Designing a minibinder against an actinomycete HNH nuclease domain-containing protein

Target sequence: MNVSDLPDSMPEKVAVVGDCWLWQGAIQSRGYGSVTDGRGSSVLAHRRAYEALVGPIPAGLTLDHVAARGCTSKRCVNPAHLEPVTAGENQRRGLRAKTHCVHGHPLSGANLVVRDRGTHKERSCRICRAAASRRYRERVA

Starting binder, the first template: QIKPIDLKNPEDFILFTSIVMMALFKIELKNGPMLDLSKEEKIKILEQFKEFKLAKKAIEKLKSQ

This is the structural model for those sequences.
């Protein structure tokens, strides 16, 4: 993945500084880069870049610049420095602290799945994981 | 058996991006879904969206493993 993969004239308006792709075009008042779309409307440059390379961002999600991945600027449009975020983070943290999952299954014994992510351990319900996997398989037949 | 996911659905979009970011950059999304998907299931999901450059590159990376 490189800057030349960006749509339209966006590659010409990016300076690579370290791992960041710093937008050199128009800057909106809050410090984010902006571009015009095909209708002349202004859109956020990092959002345009993410949608073009990764996929269309649905309603209810925004993009966060992730400093832990080396991002130093609101002007960065590198998709590897961006993470879609929702309001659901608090709900997930609450489930991790509970003795039972949201559907009432015990987070203990044979039903508890713990996965080592390197930086933390992740707790989940085996029954709910199986059901979620089955739902995806049924949706994709 | 994997049906097309709907990228207009926030949970499906986050699943899709979690697969892409892990395959290409070894980046674990903080809010990624907790599904045990095989390499083959991941590829099948991504193939539905090959028009996106990172999805195509992630498919190639996963197939090379």
């Amino acid at each position: 993945m490189n800057v030349s993969d960006l749509p339209d004239s966006m590659p010409e308006k990016v300076a690579v500084v370290g791992d960041c792709w710093l937008w050199q075009g128009a800057i909106q008042s809050r410090g984010y880069g902006s571009v015009t779309d095909g209708r002349g409307s202004s859109v956020l440059a990092h959002r345009r870049a993410y949608e073009a390379l990764v996929g269309p961002i649905p309603a209810g999600l925004t993009l966060d610049h992730v400093a832990a991945r080396g991002c130093t600027s609101k002007r960065c449009v590198n998709p590897a420095h961006l993470e879609p975020v929702t309001a659901g983070e608090n709900q997930r943290r609450g489930l991790r602290a509970k003795t039972h999952c949201v559907h009432g299954h015990p987070l203990s014994g044979a039903n508890l799945v713990v996965r080592d992510r390197g930086t933390h351990k992740e707790r989940s319900c085996r029954i709910c994981r199986a059901a979620a996997s089955r739902r995806y398989r049924e949706r994709v037949a | 058996q994997i049906k097309p996911i709907d990228l207009k659905n926030p949970e499906d979009f986050i699943l899709f991006t979690s697969i892409v970011m892990m395959a290409l950059f070894k980046i674990e999304l903080k809010n990624g879904p907790m599904l045990d998907l095989s390499k083959e299931e991941k590829i099948k999901i991504l193939e539905q969206f090959k028009e996106f450059k990172l999805a195509k590159k992630a498919i190639e990376k996963l197939k090379s493993q």

All structures and outcomes here are computer predictions, with no lab measurement.

Q: Binder F13 lies against target Y50, G55 to P58, L61 and P84, and loop residue F52 against target G55 and P56. Would F to W at position 13, with F to Y at position 52, improve the binder?

A: Probably not; it looks far worse, and the template stays. The mutant has no reliable bound pose. Tryptophan may be too bulky for its site, but neither substitution is tested alone here.

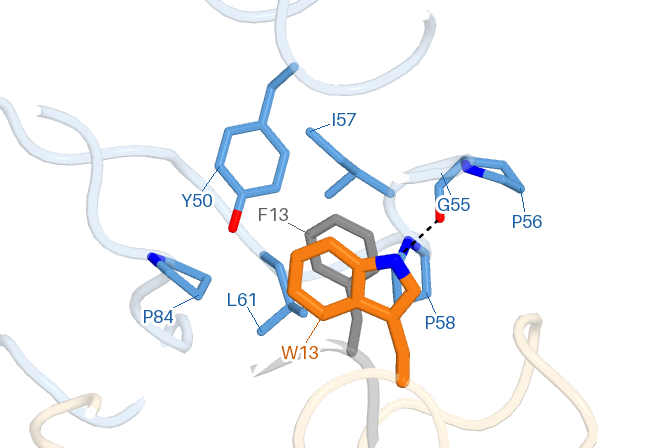
F to W at position 13 beside target Y50, G55 to P58, L61 and P84, with the old side chain gray, the new one orange and target residues blue. Only one of the repeated predictions is pictured each time, with dashes for its possible hydrogen bonds; a bond that most other predictions lack is treated as absent in the text.

Q: In binder loops, K3 grazes target R139, and D36 grazes R129, S133 and R137. Does K to R at position 3, with D to Q at position 36, enhance predicted affinity?

A: Yes, and this mutant becomes the template. Neither new residue makes a lasting contact, but the binder shifts and its M21 reaches target V54. The contacts do not show which substitution helps.

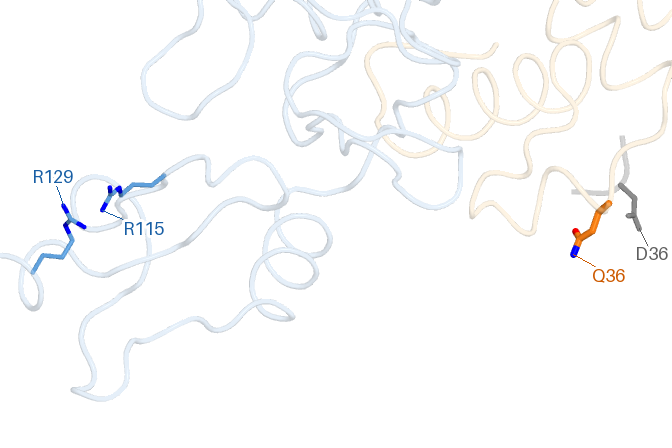
D to Q at position 36, with target R115 and R129.

Q: F25, in the binder's first helix, rests on target M1. What's the likely effect of F to M at position 25?

A: Likely a loss in binding, so the template stays. M25 meets target A80 instead, and the binder moves: its T17 and M21 leave target Y50, and M21 trades V54 for M1. The rigid ring may help seat the helix.

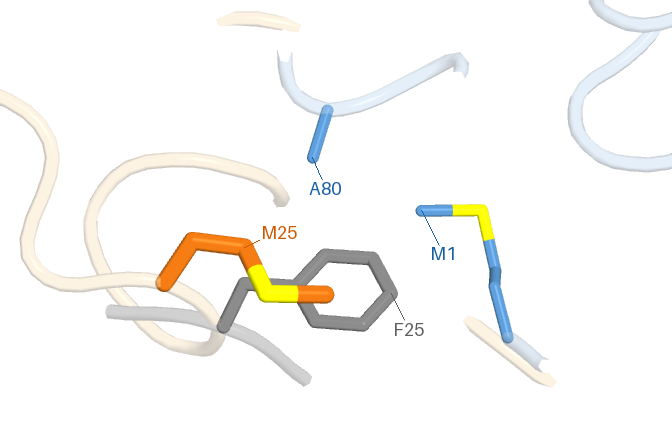
F to M at position 25, with target M1 and A80.

Q: T17, midway along that helix, sits against target Y50 and V54. How does T to P at position 17 affect the bound state?

A: It is predicted to be greatly destabilised, and the template stays. No credible pose emerges. Proline cannot donate a backbone hydrogen bond and probably distorts the helix.

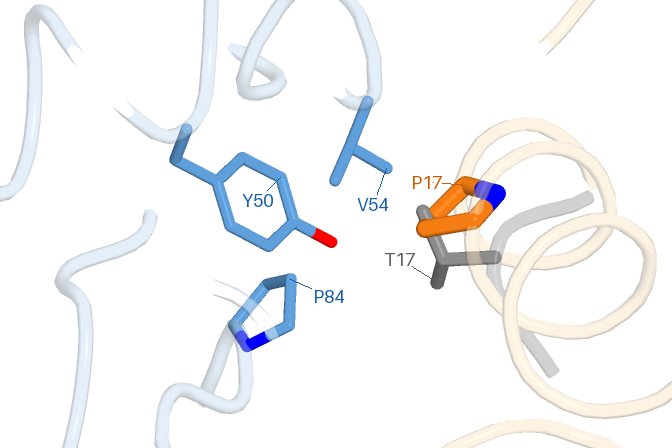
T to P at position 17, with target Y50, V54 and P84.

Q: Binder F52 lies on target G55 and P56. Could F to Y at position 52, on its own, boost binding?

A: Yes, it likely does, and the mutant becomes the template. Y52 keeps the same partners, so local contacts do not explain the gain. Elsewhere, binder R3 now hydrogen-bonds to the backbone of target H100 and C101, despite nearing the like-charged K98. In hindsight, W13 is the likelier problem in the first mutant.

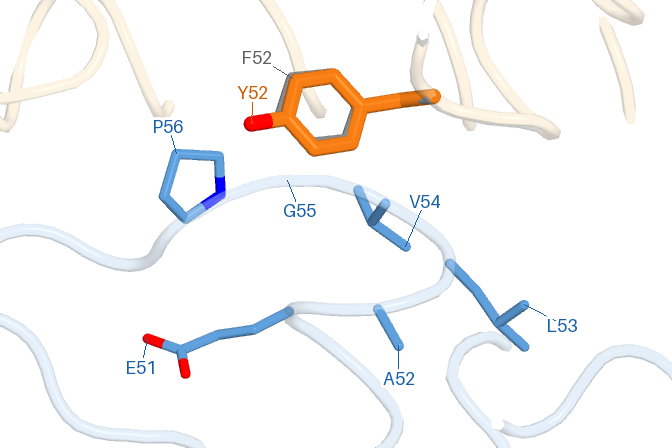
F to Y at position 52 beside target E51 to P56, with the old binder overlaid on the new pose.

Q: Binder loop residue D6 forms a salt bridge with target K98, and third-helix K53 forms one with target D5. Would D to P at position 6, with K to R at position 53, make a better binder?

A: Probably not; it looks much worse, and the template stays. P6 has no stable partner, and R53 only brushes target V54. The pose changes, and binder R3 loses its backbone bonds. The broken salt bridges may contribute, but the two substitutions cannot be separated.

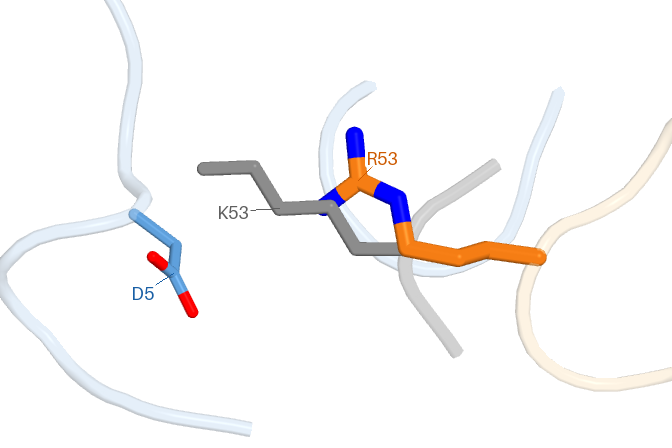
K to R at position 53, with target D5.

Q: E11, in the binder's first helix, forms a salt bridge with target R123 and hydrogen-bonds to the K98 backbone. Does E to N at position 11 raise predicted affinity?

A: No, it lowers it, and the template stays. N11 bonds to the target's R96 backbone and rests on K98, but the salt bridge is gone. This basic patch probably prefers a negative charge.

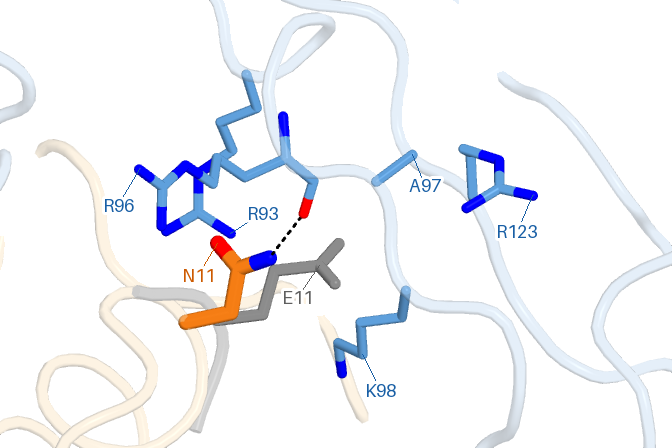
E to N at position 11, with target R93, R96, A97, K98 and R123.

Q: In the same helix, P10 touches target P58, L61 and R96, and I14 touches L61 and H120. What's the likely effect of P to S at position 10, with I to R at position 14?

A: Likely a large loss in binding, so the template stays. S10 only skims target P58, A59 and L61, while R14 pairs with target E89 in a shifted pose. The new salt bridge apparently cannot replace nonpolar packing around L61, though either substitution could be responsible.

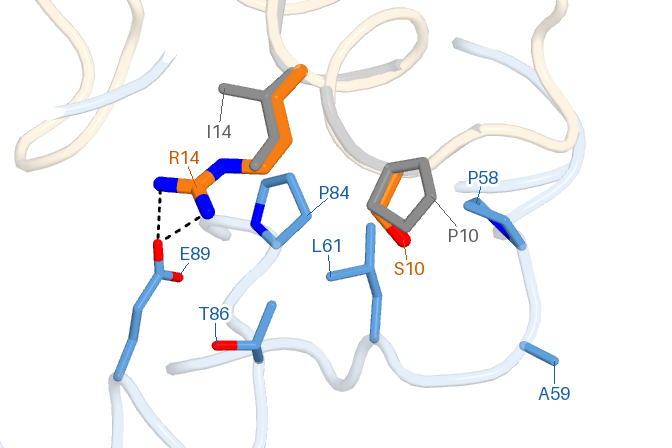
I to R at position 14 and P to S at position 10 beside target P58, A59, L61, P84, T86 and E89, with the old binder overlaid on the new pose.

Q: Binder K53, at the start of the third helix, pairs with target D5. What does K to P at position 53 do to the bound state?

A: It is predicted to be stabilised, and this mutant becomes the template. P53 gives up the salt bridge and nestles against target L53, while binder F25 and L29 gain target A80 and P84, respectively. Proline often suits the start of a helix and may stiffen this one.

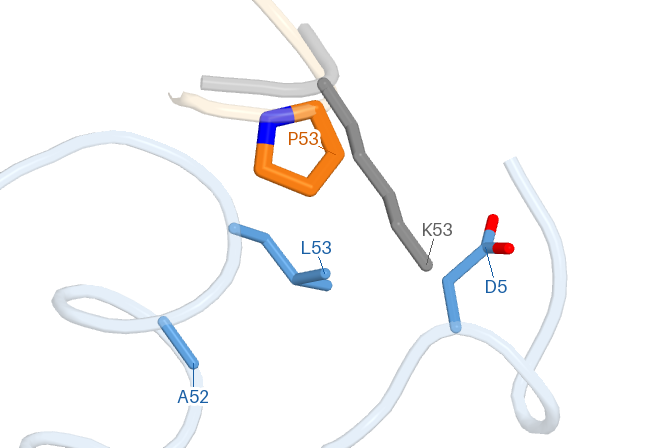
K to P at position 53, with target D5, A52 and L53.

Q: Binder P53 now rests on target L53. Could P to I at position 53 strengthen binding?

A: No, it likely weakens it, and the template stays. I53 touches both L53 and D5 of the target, but distant binder R3 loses backbone bonds to C101 and V102. Proline's advantage may lie in backbone shape more than in hydrophobicity.

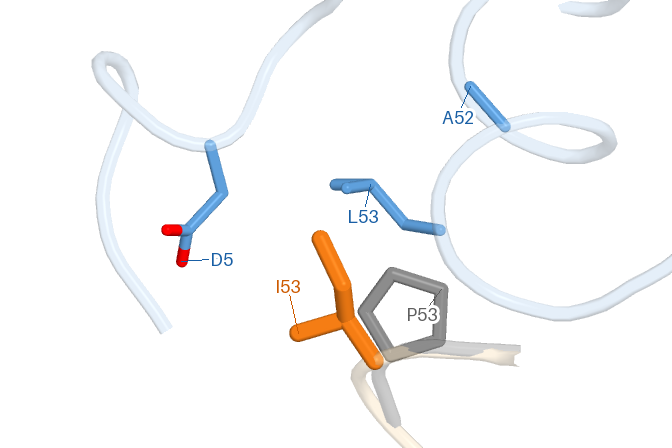
P to I at position 53, with target D5, A52 and L53.

Q: Binder loop residue L37 just reaches target V102 and H103. Would L to Y at position 37 improve the binder?

A: Probably not; it looks about the same, and the template stays. Y37 packs more fully against both residues, which suggests that extra contact here adds little.

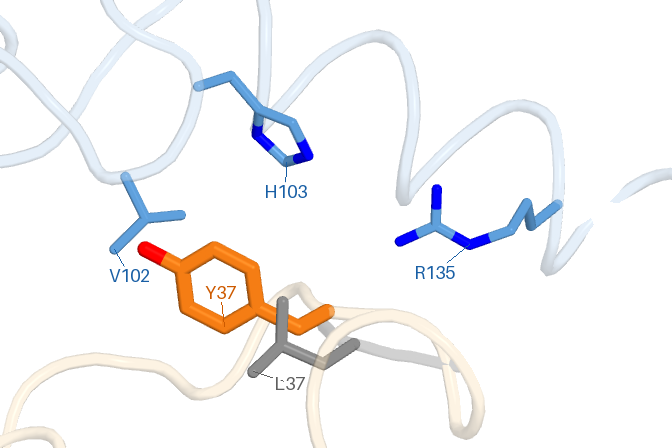
L to Y at position 37, with target V102, H103 and R135.

Q: Binder Y52 now covers target V54, G55 and P56. Does Y to F at position 52 enhance predicted affinity?

A: No, it is comparable, and the template keeps tyrosine. F52 covers the same residues. The hydroxyl seems dispensable in this template, despite tyrosine's earlier gain.

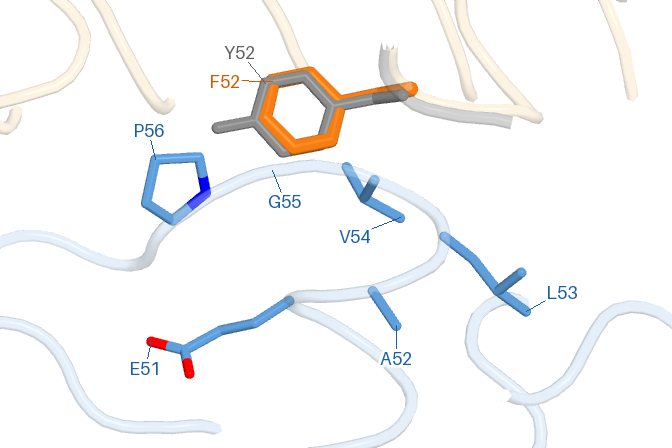
Y to F at position 52, with target E51 to P56.

Q: With binder Y52 on that same V54 to P56 stretch, what's the likely effect of Y to I at position 52?

A: Likely a large loss in binding, so the template stays. I52 only grazes target V54, and binder L7, F16 and T17 lose target P56, V54 and Y50, respectively. A branched side chain probably cannot lie across glycine and proline as a flat ring does.

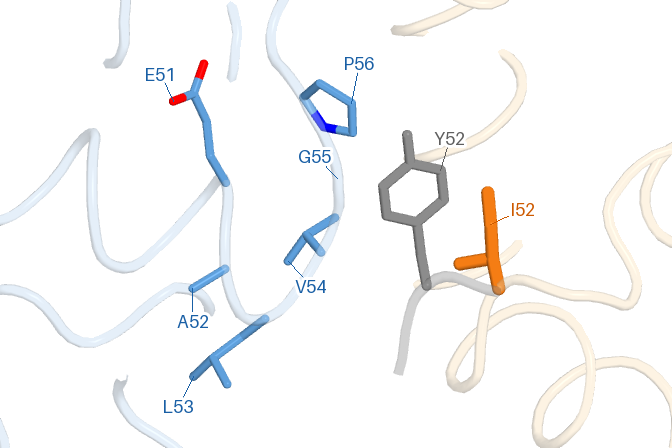
Y to I at position 52, with target E51 to P56.

Q: I27, in the loop after the binder's first helix, leans on target R69 and A80. How does I to G at position 27 affect the bound state?

A: It is predicted to be strongly destabilised, and the template stays. G27 holds no lasting contact, and the binder shifts. Glycine probably both removes an anchor and loosens the loop.

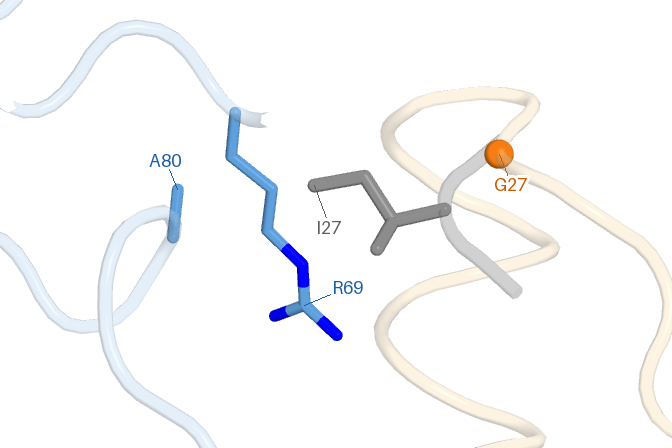
I to G at position 27, with target R69 and A80.

Q: In the binder's first helix, I14 contacts target L61 and F16 contacts target V54. Could I to E at position 14, with F to V at position 16, boost binding?

A: No, it likely reduces it, and the template stays. E14 scarcely reaches L61, and V16 has no regular partner. A charge and a shorter side chain both seem ill suited to these nonpolar sites, though their separate costs are unknown.

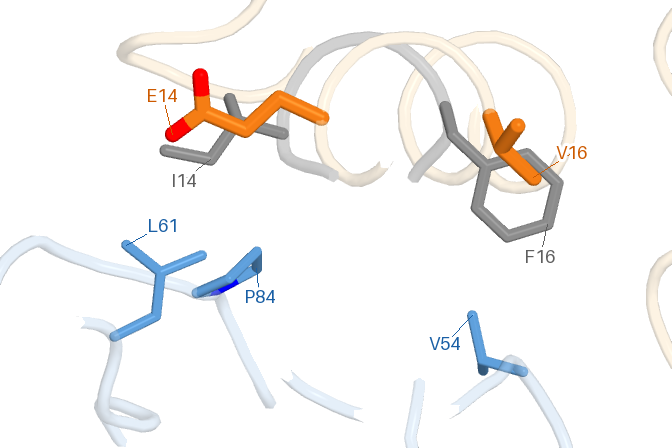
I to E at position 14 and F to V at position 16, with target V54, L61 and P84.

Q: Binder Y52 spans target V54, G55 and P56. Would Y to N at position 52 make a better binder?

A: Probably not; it looks worse, and the template stays. N52 hydrogen-bonds to the V54 backbone but leaves G55 and P56. That bond may partly offset the missing ring, as the predicted loss is smaller than with isoleucine.

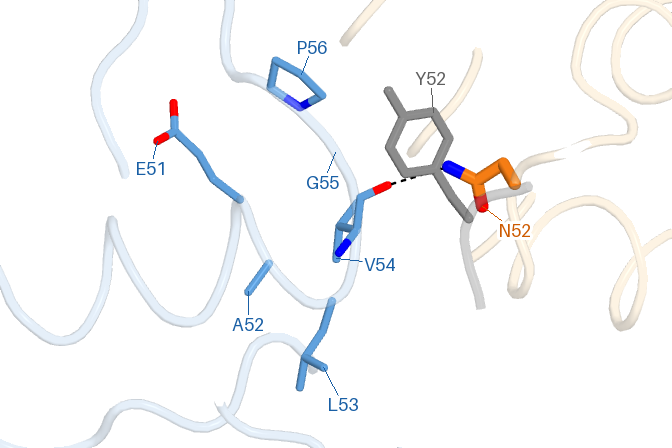
Y to N at position 52, with target E51 to P56.

Q: Binder loop residue N9 lightly touches target P58, A97 and K98. Does N to F at position 9 increase predicted affinity?

A: No, it is comparable, and the template stays. F9 settles against target R96, A97 and K98, but this largely basic stretch seems to offer a ring little reward.

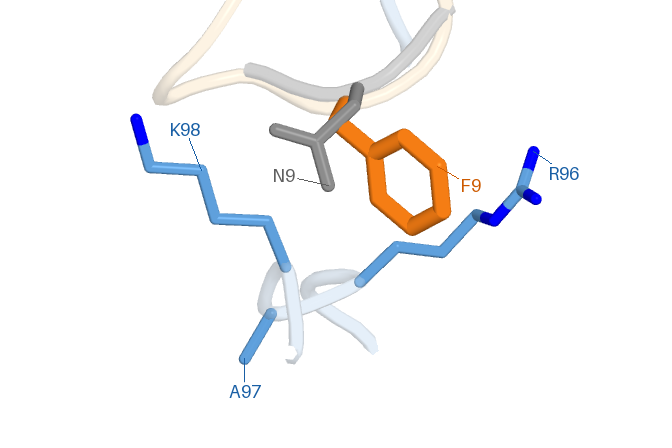
N to F at position 9, with target R96, A97 and K98.

The best design carries K to R at position 3, D to Q at position 36, F to Y at position 52 and K to P at position 53. It is predicted to be far better than the start, with a confidently modelled interface.

Final sequence: QIRPIDLKNPEDFILFTSIVMMALFKIELKNGPMLQLSKEEKIKILEQFKEYPLAKKAIEKLKSQ

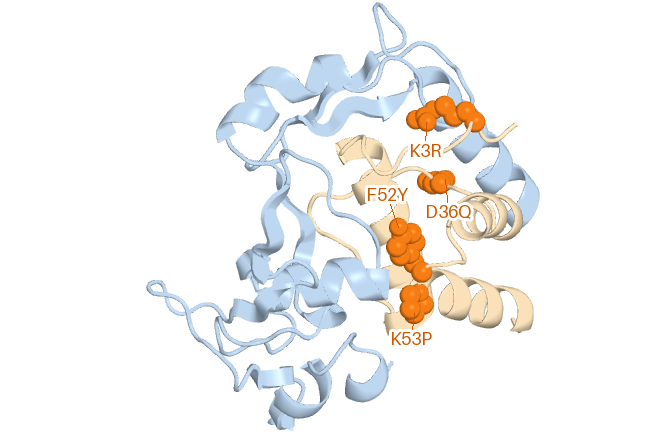
The final complex, with the target pale blue, the binder pale orange and side chains that differ from the start as orange spheres.

The predictions favor an unbroken first helix laying binder P10, F13, I14, F16, T17 and M21 on the largely nonpolar target surface around Y50, V54 to P58, L61, P79 and P84. Nearby, they favor a ring at binder position 25 for target M1 and A80, and a nonpolar anchor at 27 for R69 and A80. Position 52 does best with tyrosine or phenylalanine over target G55 and P56, followed by proline at 53. Among polar contacts, they favor an acid at binder position 11 for target R123, and the best model has binder R3 bonding to the backbone of target H100 to V102.

The predictions argue against proline in the middle of the first helix, glycine at 27 and loss of the ring at 25 or 52. Less certainly, since these come in pairs, they disfavor tryptophan at 13 and charge at 14. Added rings at 9 and 37 bring more contact but no predicted gain.